# Nanobody replacements against a Haloterrigena DUF7344 protein

The target was a DUF7344 domain-containing protein from Haloterrigena.

Target sequence: MTGEPPIDGVGSGPYLDEFFAALANYRRRCVLHYLRAEGRASLGGIARQIAAWERAYRSDIGSAELLDRIEIELFHIHLPRLREVSLVGYDRQTSLVIYRDPPDIVKAILDLCTSRDIPS

Starting nanobody, numbered sequentially like the target: DVQLVESGGGLVHPGGSLRLSCAASGRTQSTNYAGWFRQAPGKDREFVAAIRTEDGISYYADSVQGRFTISRDNDKNSVYLQMNSLKPEDTAVYYCAARERRKGPDDNGFEEYWGRGTQVTVSS

Predicted structure:
Amino acid sequence: MTGEPPIDGVGSGPYLDEFFAALANYRRRCVLHYLRAEGRASLGGIARQIAAWERAYRSDIGSAELLDRIEIELFHIHLPRLREVSLVGYDRQTSLVIYRDPPDIVKAILDLCTSRDIPS
Amino acid sequence: DVQLVESGGGLVHPGGSLRLSCAASGRTQSTNYAGWFRQAPGKDREFVAAIRTEDGISYYADSVQGRFTISRDNDKNSVYLQMNSLKPEDTAVYYCAARERRKGPDDNGFEEYWGRGTQVTVSS
Repeated sequence: MTGEPPIDGVGSGPYLDEFFAALANYRRRCVLHYLRAEGRASLGGIARQIAAWERAYRSDIGSAELLDRIEIELFHIHLPRLREVSLVGYDRQTSLVIYRDPPDIVKAILDLCTSRDIPS
Repeated sequence: DVQLVESGGGLVHPGGSLRLSCAASGRTQSTNYAGWFRQAPGKDREFVAAIRTEDGISYYADSVQGRFTISRDNDKNSVYLQMNSLKPEDTAVYYCAARERRKGPDDNGFEEYWGRGTQVTVSS
């Protein structure tokens, strides 16, 4: 990323590549689905929701250790990835992850993915 | 501040073994876990293994389950990754990481710490 704002409209191809890369992971999309509804949440709250969604899709997942794995991956991999593209922020005062209102293209992608990502 | 230093990387043939060590120094208020991550060229960093400080329960990525073992020596403030049955796909820079509570009365968050990494290369 050059640090310059994107070209008017959708932006350049490398700009879009950053968003697609950030969204090319189930748990990262789940962070955004949850925060889109909640506005802000703790790491633990996000992890619990992701664990619940994963258990609904994979009935063979029942280990208590799943939650800890999700928390570790969120903290070291997924939240930093989402922060790099300004889709989430972190409030040091409250230790909460904050939803950043994303570009329309990201919202459209999340809308298309919802029925596949979130059990109903 | 916490410093993490990895060691034990190197070049091995497929099927071989290596043991990585991660030595921690500095004082902390608390930790939840210590872990290993890896990054191959052109790929995203990925989780490998972690060990929970409280009770020693270990977690592994599916790709290494049954081949790698994480362990902790609290007296030496060290974490180890025993890697057996190594495959070319395990080639990566391996990073030790931990999450520590921040020091200070007004700081109630966590701080992440990473080592500089150690290269593991599995090649014939």

Every structure and effect on binding described here was a computed prediction, and none was measured.

## Trial 1: position 33

Replacing Y with D at position 33, in CDR1, made the design rank worse than the start. The tyrosine had rested against the target's I72 and H76 and hydrogen-bonded to H76. With the much shorter aspartate, the complex could not be modelled reliably, perhaps because that packing was lost.

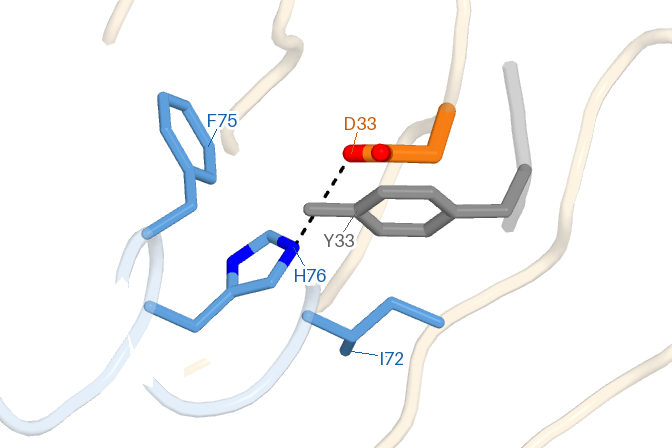
Y to D at position 33 near target I72, F75 and H76, with the old side chain gray, the new one orange and target residues blue. In every panel, a dashed line is a polar contact in that particular model; the text follows the consensus of the predictions, so the two can differ.

## Trial 2: position 53

T to W at position 53, in CDR2, ranked better and became the current lead. Neither threonine nor tryptophan made lasting contact with the target, so the contacts did not explain the gain.

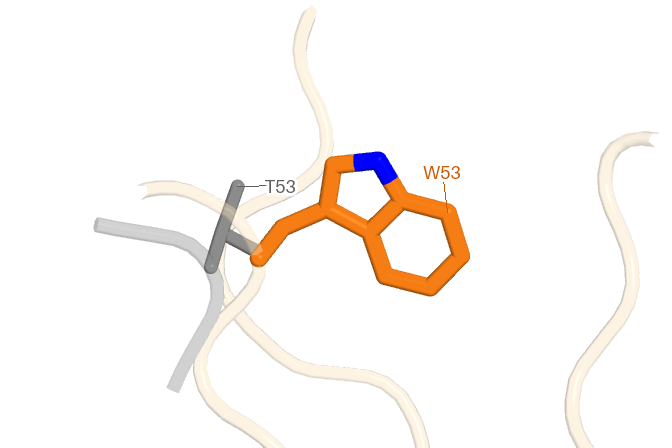
T to W at position 53, with no target residue close enough to draw.

## Trial 3: position 33

Y to S at position 33 ranked far worse than the current lead. In that lead, Y33 still lay against the target's I72 but lacked its hydrogen bond to H76. Serine offered little surface to cover an isoleucine, and no dependable binding arrangement emerged.

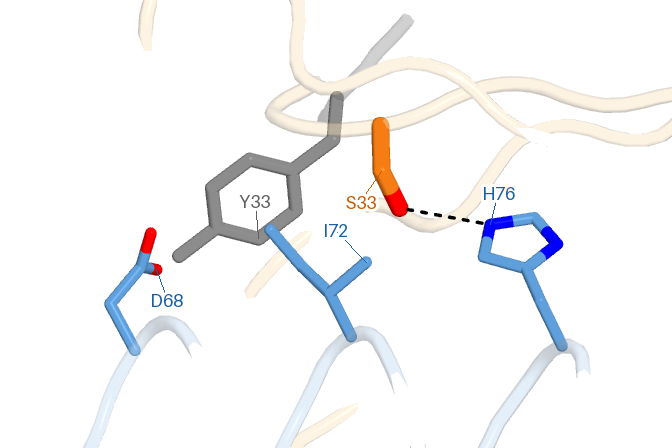
Y to S at position 33, with target D68, I72 and H76.

## Trial 4: position 112

With E to M at position 112, in CDR3, the design ranked far worse. The glutamate had leaned on the target's F75. Methionine often suits an aromatic neighbor, yet the docking became uncertain, suggesting that this site needed a polar group.

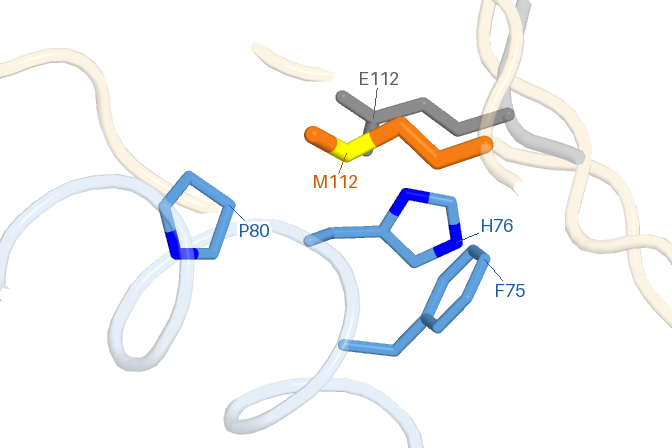
E to M at position 112, with target F75, H76 and P80.

## Trial 5: positions 33 and 52

Y to F at position 33, together with R to H at position 52, ranked far worse. Phenylalanine kept the ring that had met the target's I72, but histidine, short and mostly neutral, was a poor substitute for the CDR2 arginine's salt bridge to target D68. Either replacement could have caused the unreliable placement that followed.

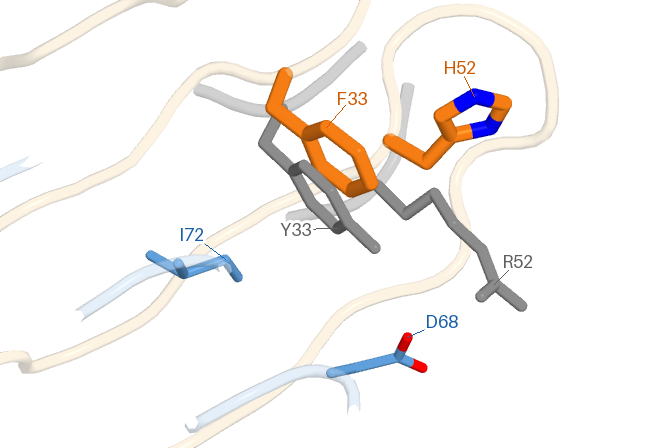
Y to F at position 33 and R to H at position 52, with target D68 and I72.

## Trial 6: positions 33 and 106

The pair Y to L at position 33 and D to G at position 106 also ranked far worse, and gave no trustworthy complex. Leucine changed the shape facing the target's I72. The nanobody's D106 had no consistent target partner, though glycine may have loosened CDR3. The two effects could not be separated.

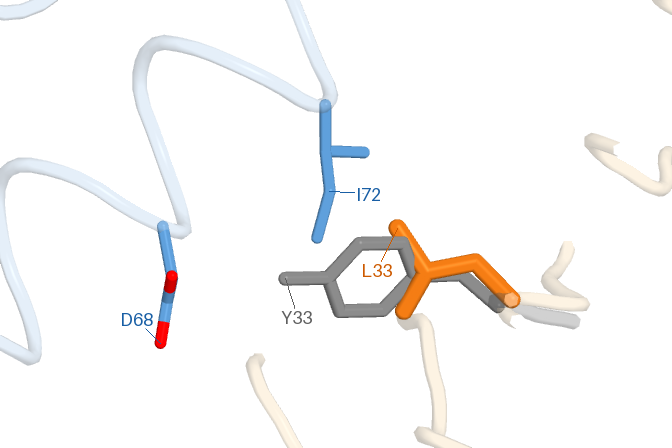
Y to L at position 33, with target D68 and I72.

## Trial 7: position 99

R to L at position 99, in CDR3, produced a design that ranked far worse. In the current lead, arginine both formed a salt bridge with the target's E71 and lay against F75. Leucine had neither its charge nor its reach, which may explain why the nanobody's placement became doubtful.

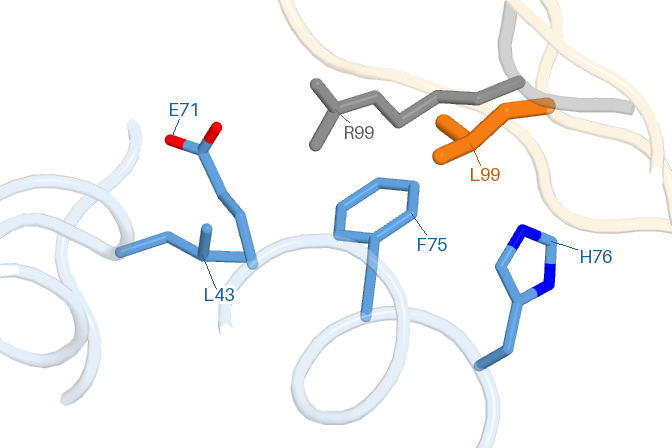
R to L at position 99, with target L43, E71, F75 and H76.

## Trial 8: position 112

After E to H at position 112, the design ranked far worse. Histidine was polar, but it put a rigid ring where flexible glutamate had met the target's F75. No convincing interface was modelled, so polarity alone seemed insufficient.

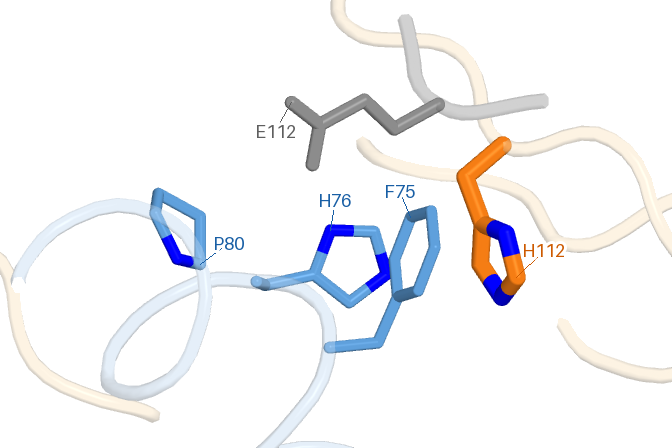
E to H at position 112, with target F75, H76 and P80.

## Trial 9: position 52

R to W at position 52 ranked far worse. Bulky, uncharged tryptophan could not maintain arginine's salt bridge to the target's D68, and the binding arrangement became uncertain. This single replacement suggested that the site favored a positive charge.

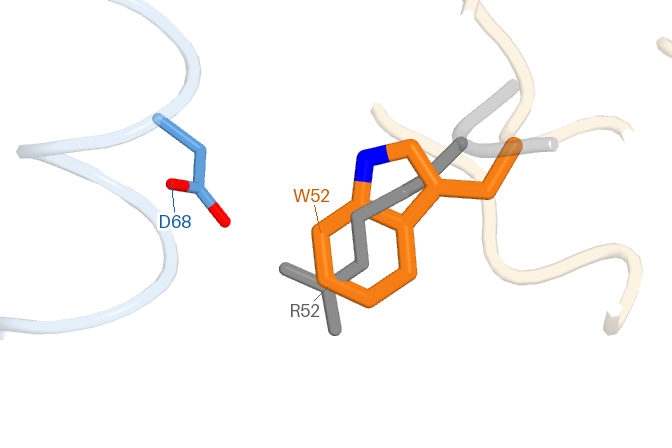
R to W at position 52, laid onto the earlier design's pose, with target D68.

## Trial 10: position 33

Exchanging Y for N at position 33 left the design ranking far worse. Asparagine could form hydrogen bonds but lacked the ring that had covered the target's I72. No reliable complex showed it finding another partner.

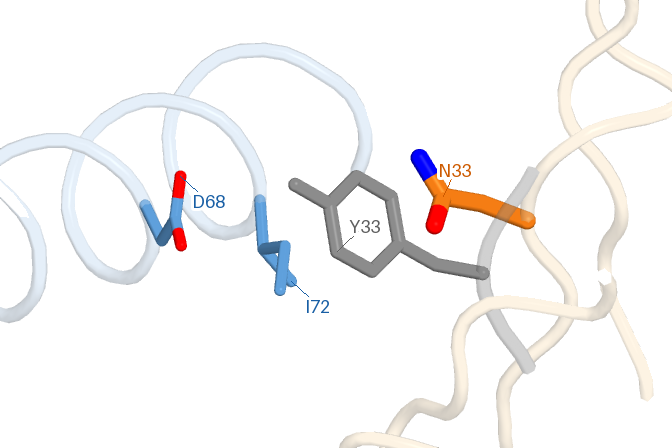
Y to N at position 33, with target D68 and I72.

## Trial 11: positions 33 and 111

Combined, Y to R at position 33 and E to Y at position 111 ranked far worse. The first removed the ring beside the target's I72, and the second removed the CDR3 acid paired with target R92. The docking was unreliable, and neither change could be singled out.

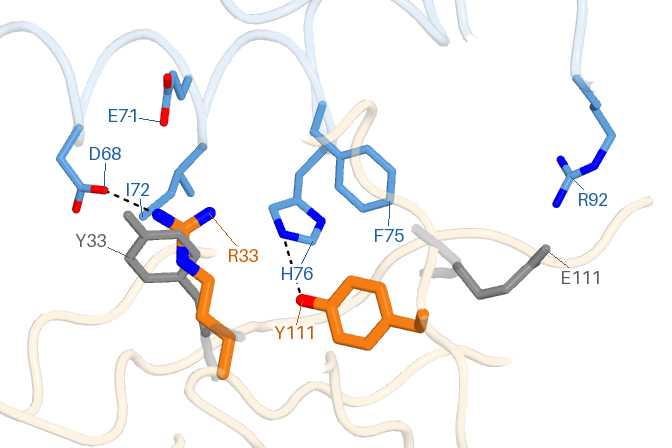
Y to R at position 33 and E to Y at position 111, with target residues including I72 and R92.

## Trial 12: position 97

A to Y at position 97, at the base of CDR3, ranked far worse. Alanine had only grazed the target's H76. A large ring probably crowded that space, although the modelled complex was too uncertain to confirm it.

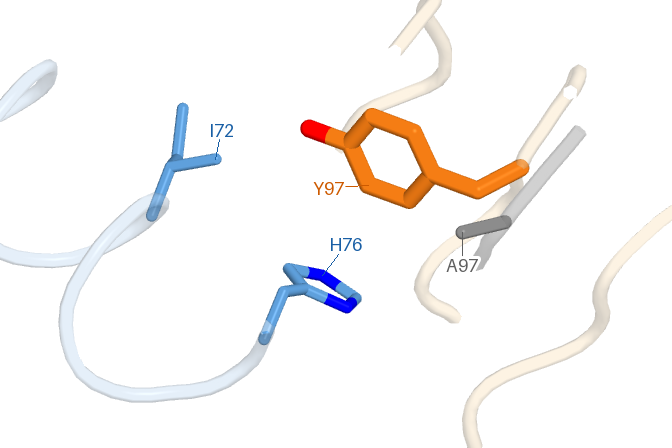
A to Y at position 97, with target I72 and H76.

## Trial 13: position 33

The design with Y to W at position 33 ranked far worse. Tryptophan offered more aromatic surface for the target's I72 than tyrosine had, yet yielded no dependable placement. Being aromatic was apparently not enough.

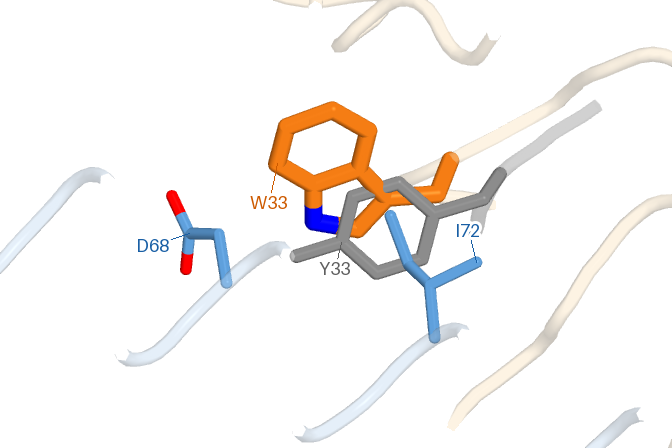
Y to W at position 33, with target D68 and I72.

## Trial 14: position 112

E to S at position 112 ranked better and joined W53 in the current lead. Serine kept the contact with the target's F75 and added a hydrogen bond to H76. Elsewhere, the backbone of the nanobody's Y60 gained a hydrogen bond to target R69. A compact hydroxyl side chain seemed to fit where methionine and histidine had not.

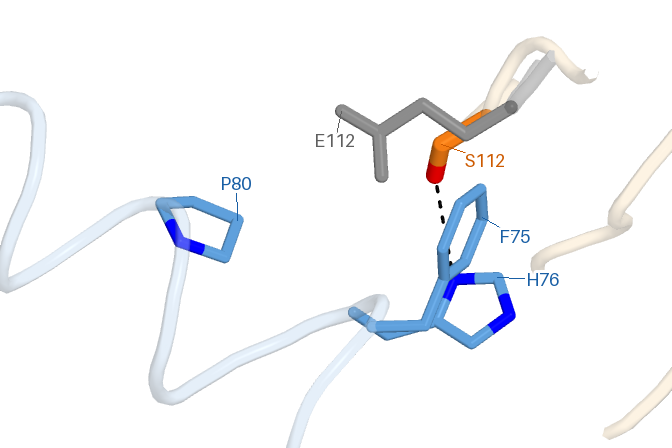
E to S at position 112, with target F75, H76 and P80.

## Trial 15: positions 97 and 107

Making A to T at position 97 alongside D to W at position 107 gave a design that ranked far worse, with no credible docking. Threonine enlarged a residue that had just brushed the target's H76, while tryptophan added bulk at a CDR3 position without a regular target contact. Either might have disturbed the loop.

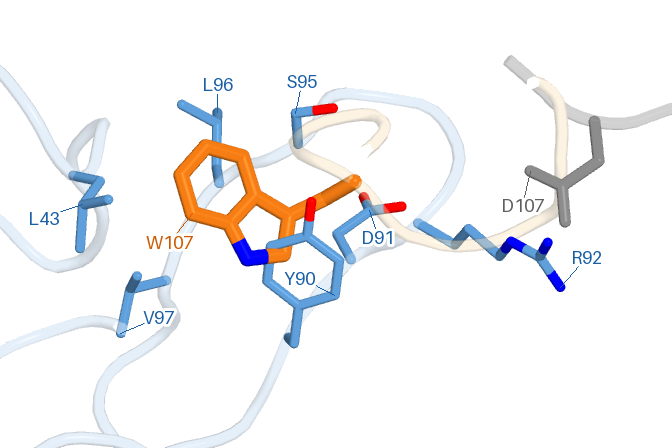
D to W at position 107, laid onto the earlier design's pose, with target residues including L43, Y90 and R92.

## Trial 16: position 112

S to T at position 112 ranked far worse. Threonine retained a hydroxyl like the one that had bonded to the target's H76, but the complex became uncertain. Its branching methyl group may have fitted poorly beside target F75 or altered the loop's backbone.

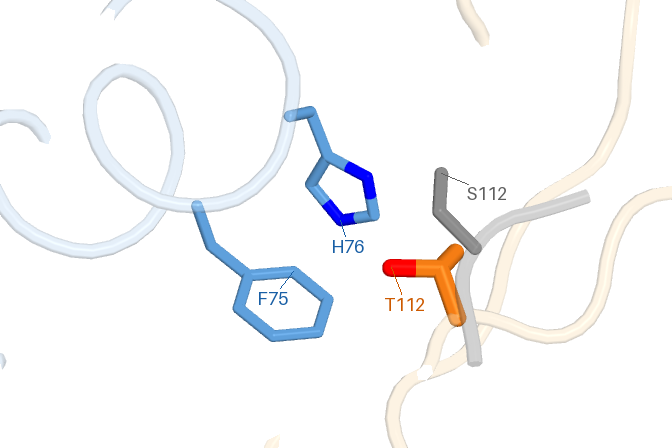
S to T at position 112, with target F75 and H76.

## Trial 17: positions 30 and 99

With S to G at position 30 and R to I at position 99, the design ranked far worse and could not be placed reliably. The nanobody's S30, in CDR1, had no persistent target contact, while R99 had lain against target F75. The earlier leucine result made losing arginine a plausible cause, though glycine could have contributed.

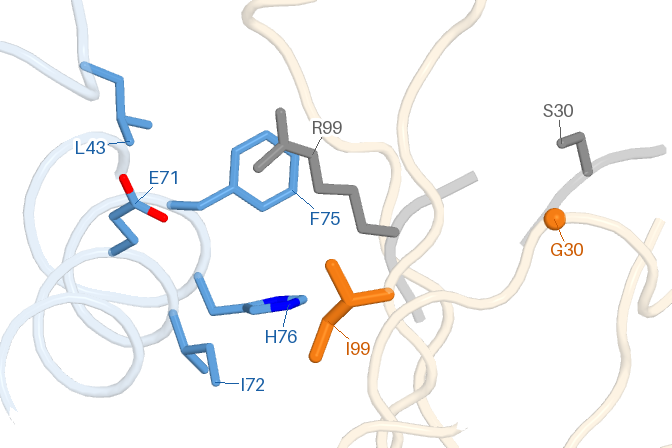
S to G at position 30 and R to I at position 99, with target residues including E71 and F75.

## Trial 18: positions 33 and 52

Y to D at position 33, paired with R to K at position 52, ranked better and became the current lead. Aspartate exchanged tyrosine's packing on the target's I72 for a hydrogen bond to H76, while lysine preserved the salt bridge to target D68. The nanobody's R45 and W114 gained contact with target I77, and its S112 lost contact with target F75.

D33 had ranked worse in the starting design, so its effect seemed to depend on context: K52, W53 and S112 were now present too. Neither new replacement could be credited alone.

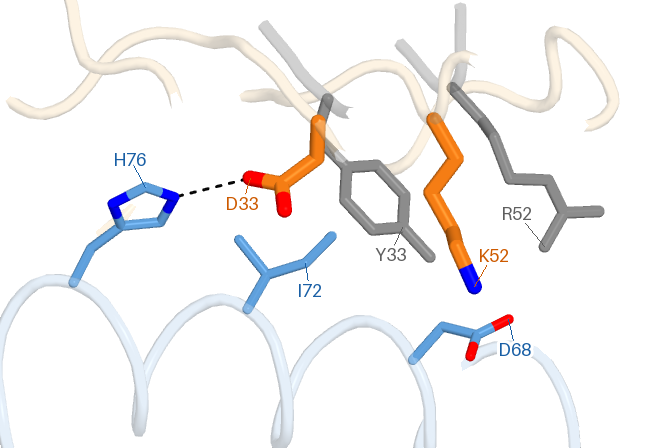
Y to D at position 33 and R to K at position 52, with target D68, I72 and H76.

## The final design and what the target favored

The best design overall carried D33, K52, W53 and S112. It ranked far better than the start, and its interface was predicted with confidence.

Final sequence: DVQLVESGGGLVHPGGSLRLSCAASGRTQSTNDAGWFRQAPGKDREFVAAIKWEDGISYYADSVQGRFTISRDNDKNSVYLQMNSLKPEDTAVYYCAARERRKGPDDNGFESYWGRGTQVTVSS

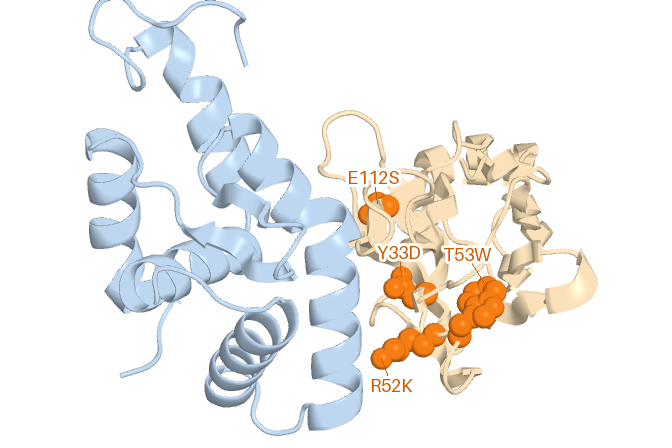
The final complex, with the target pale blue, the nanobody pale orange and side chains differing from the start as orange spheres.

The predictions favored a binder that covered the target's helical surface from E65 to R81. Nanobody F47, A50 and Y59 packed on target I72; F37, R45 and W114 on target I77; and R99 and F110 on target F75. Target H76 lay against nanobody F37 and W114 and hydrogen-bonded to the short polar side chains D33 and S112. Most of the packing residues were never varied, so their importance was inferred from the models.

Complementary charges surrounded this core. Target D68 favored arginine or lysine at nanobody position 52 and also hydrogen-bonded to nanobody Y59. The nanobody's D44 paired with target R28 and R81, its D62 with target R69, and its E111 with target R92. Nanobody R102 remained near that same R92, a possible repulsion that went untested.

For the nanobody, the predictions favored keeping arginine at 99 over an aliphatic residue, alanine at 97 over anything larger tried, and serine at 112 over glutamate, methionine, histidine or threonine. They also favored avoiding the loss of positive charge at 52. Position 33 favored tyrosine in every comparison except one, in which aspartate arrived with K52 in a design already carrying W53 and S112, so those four residues were best kept together.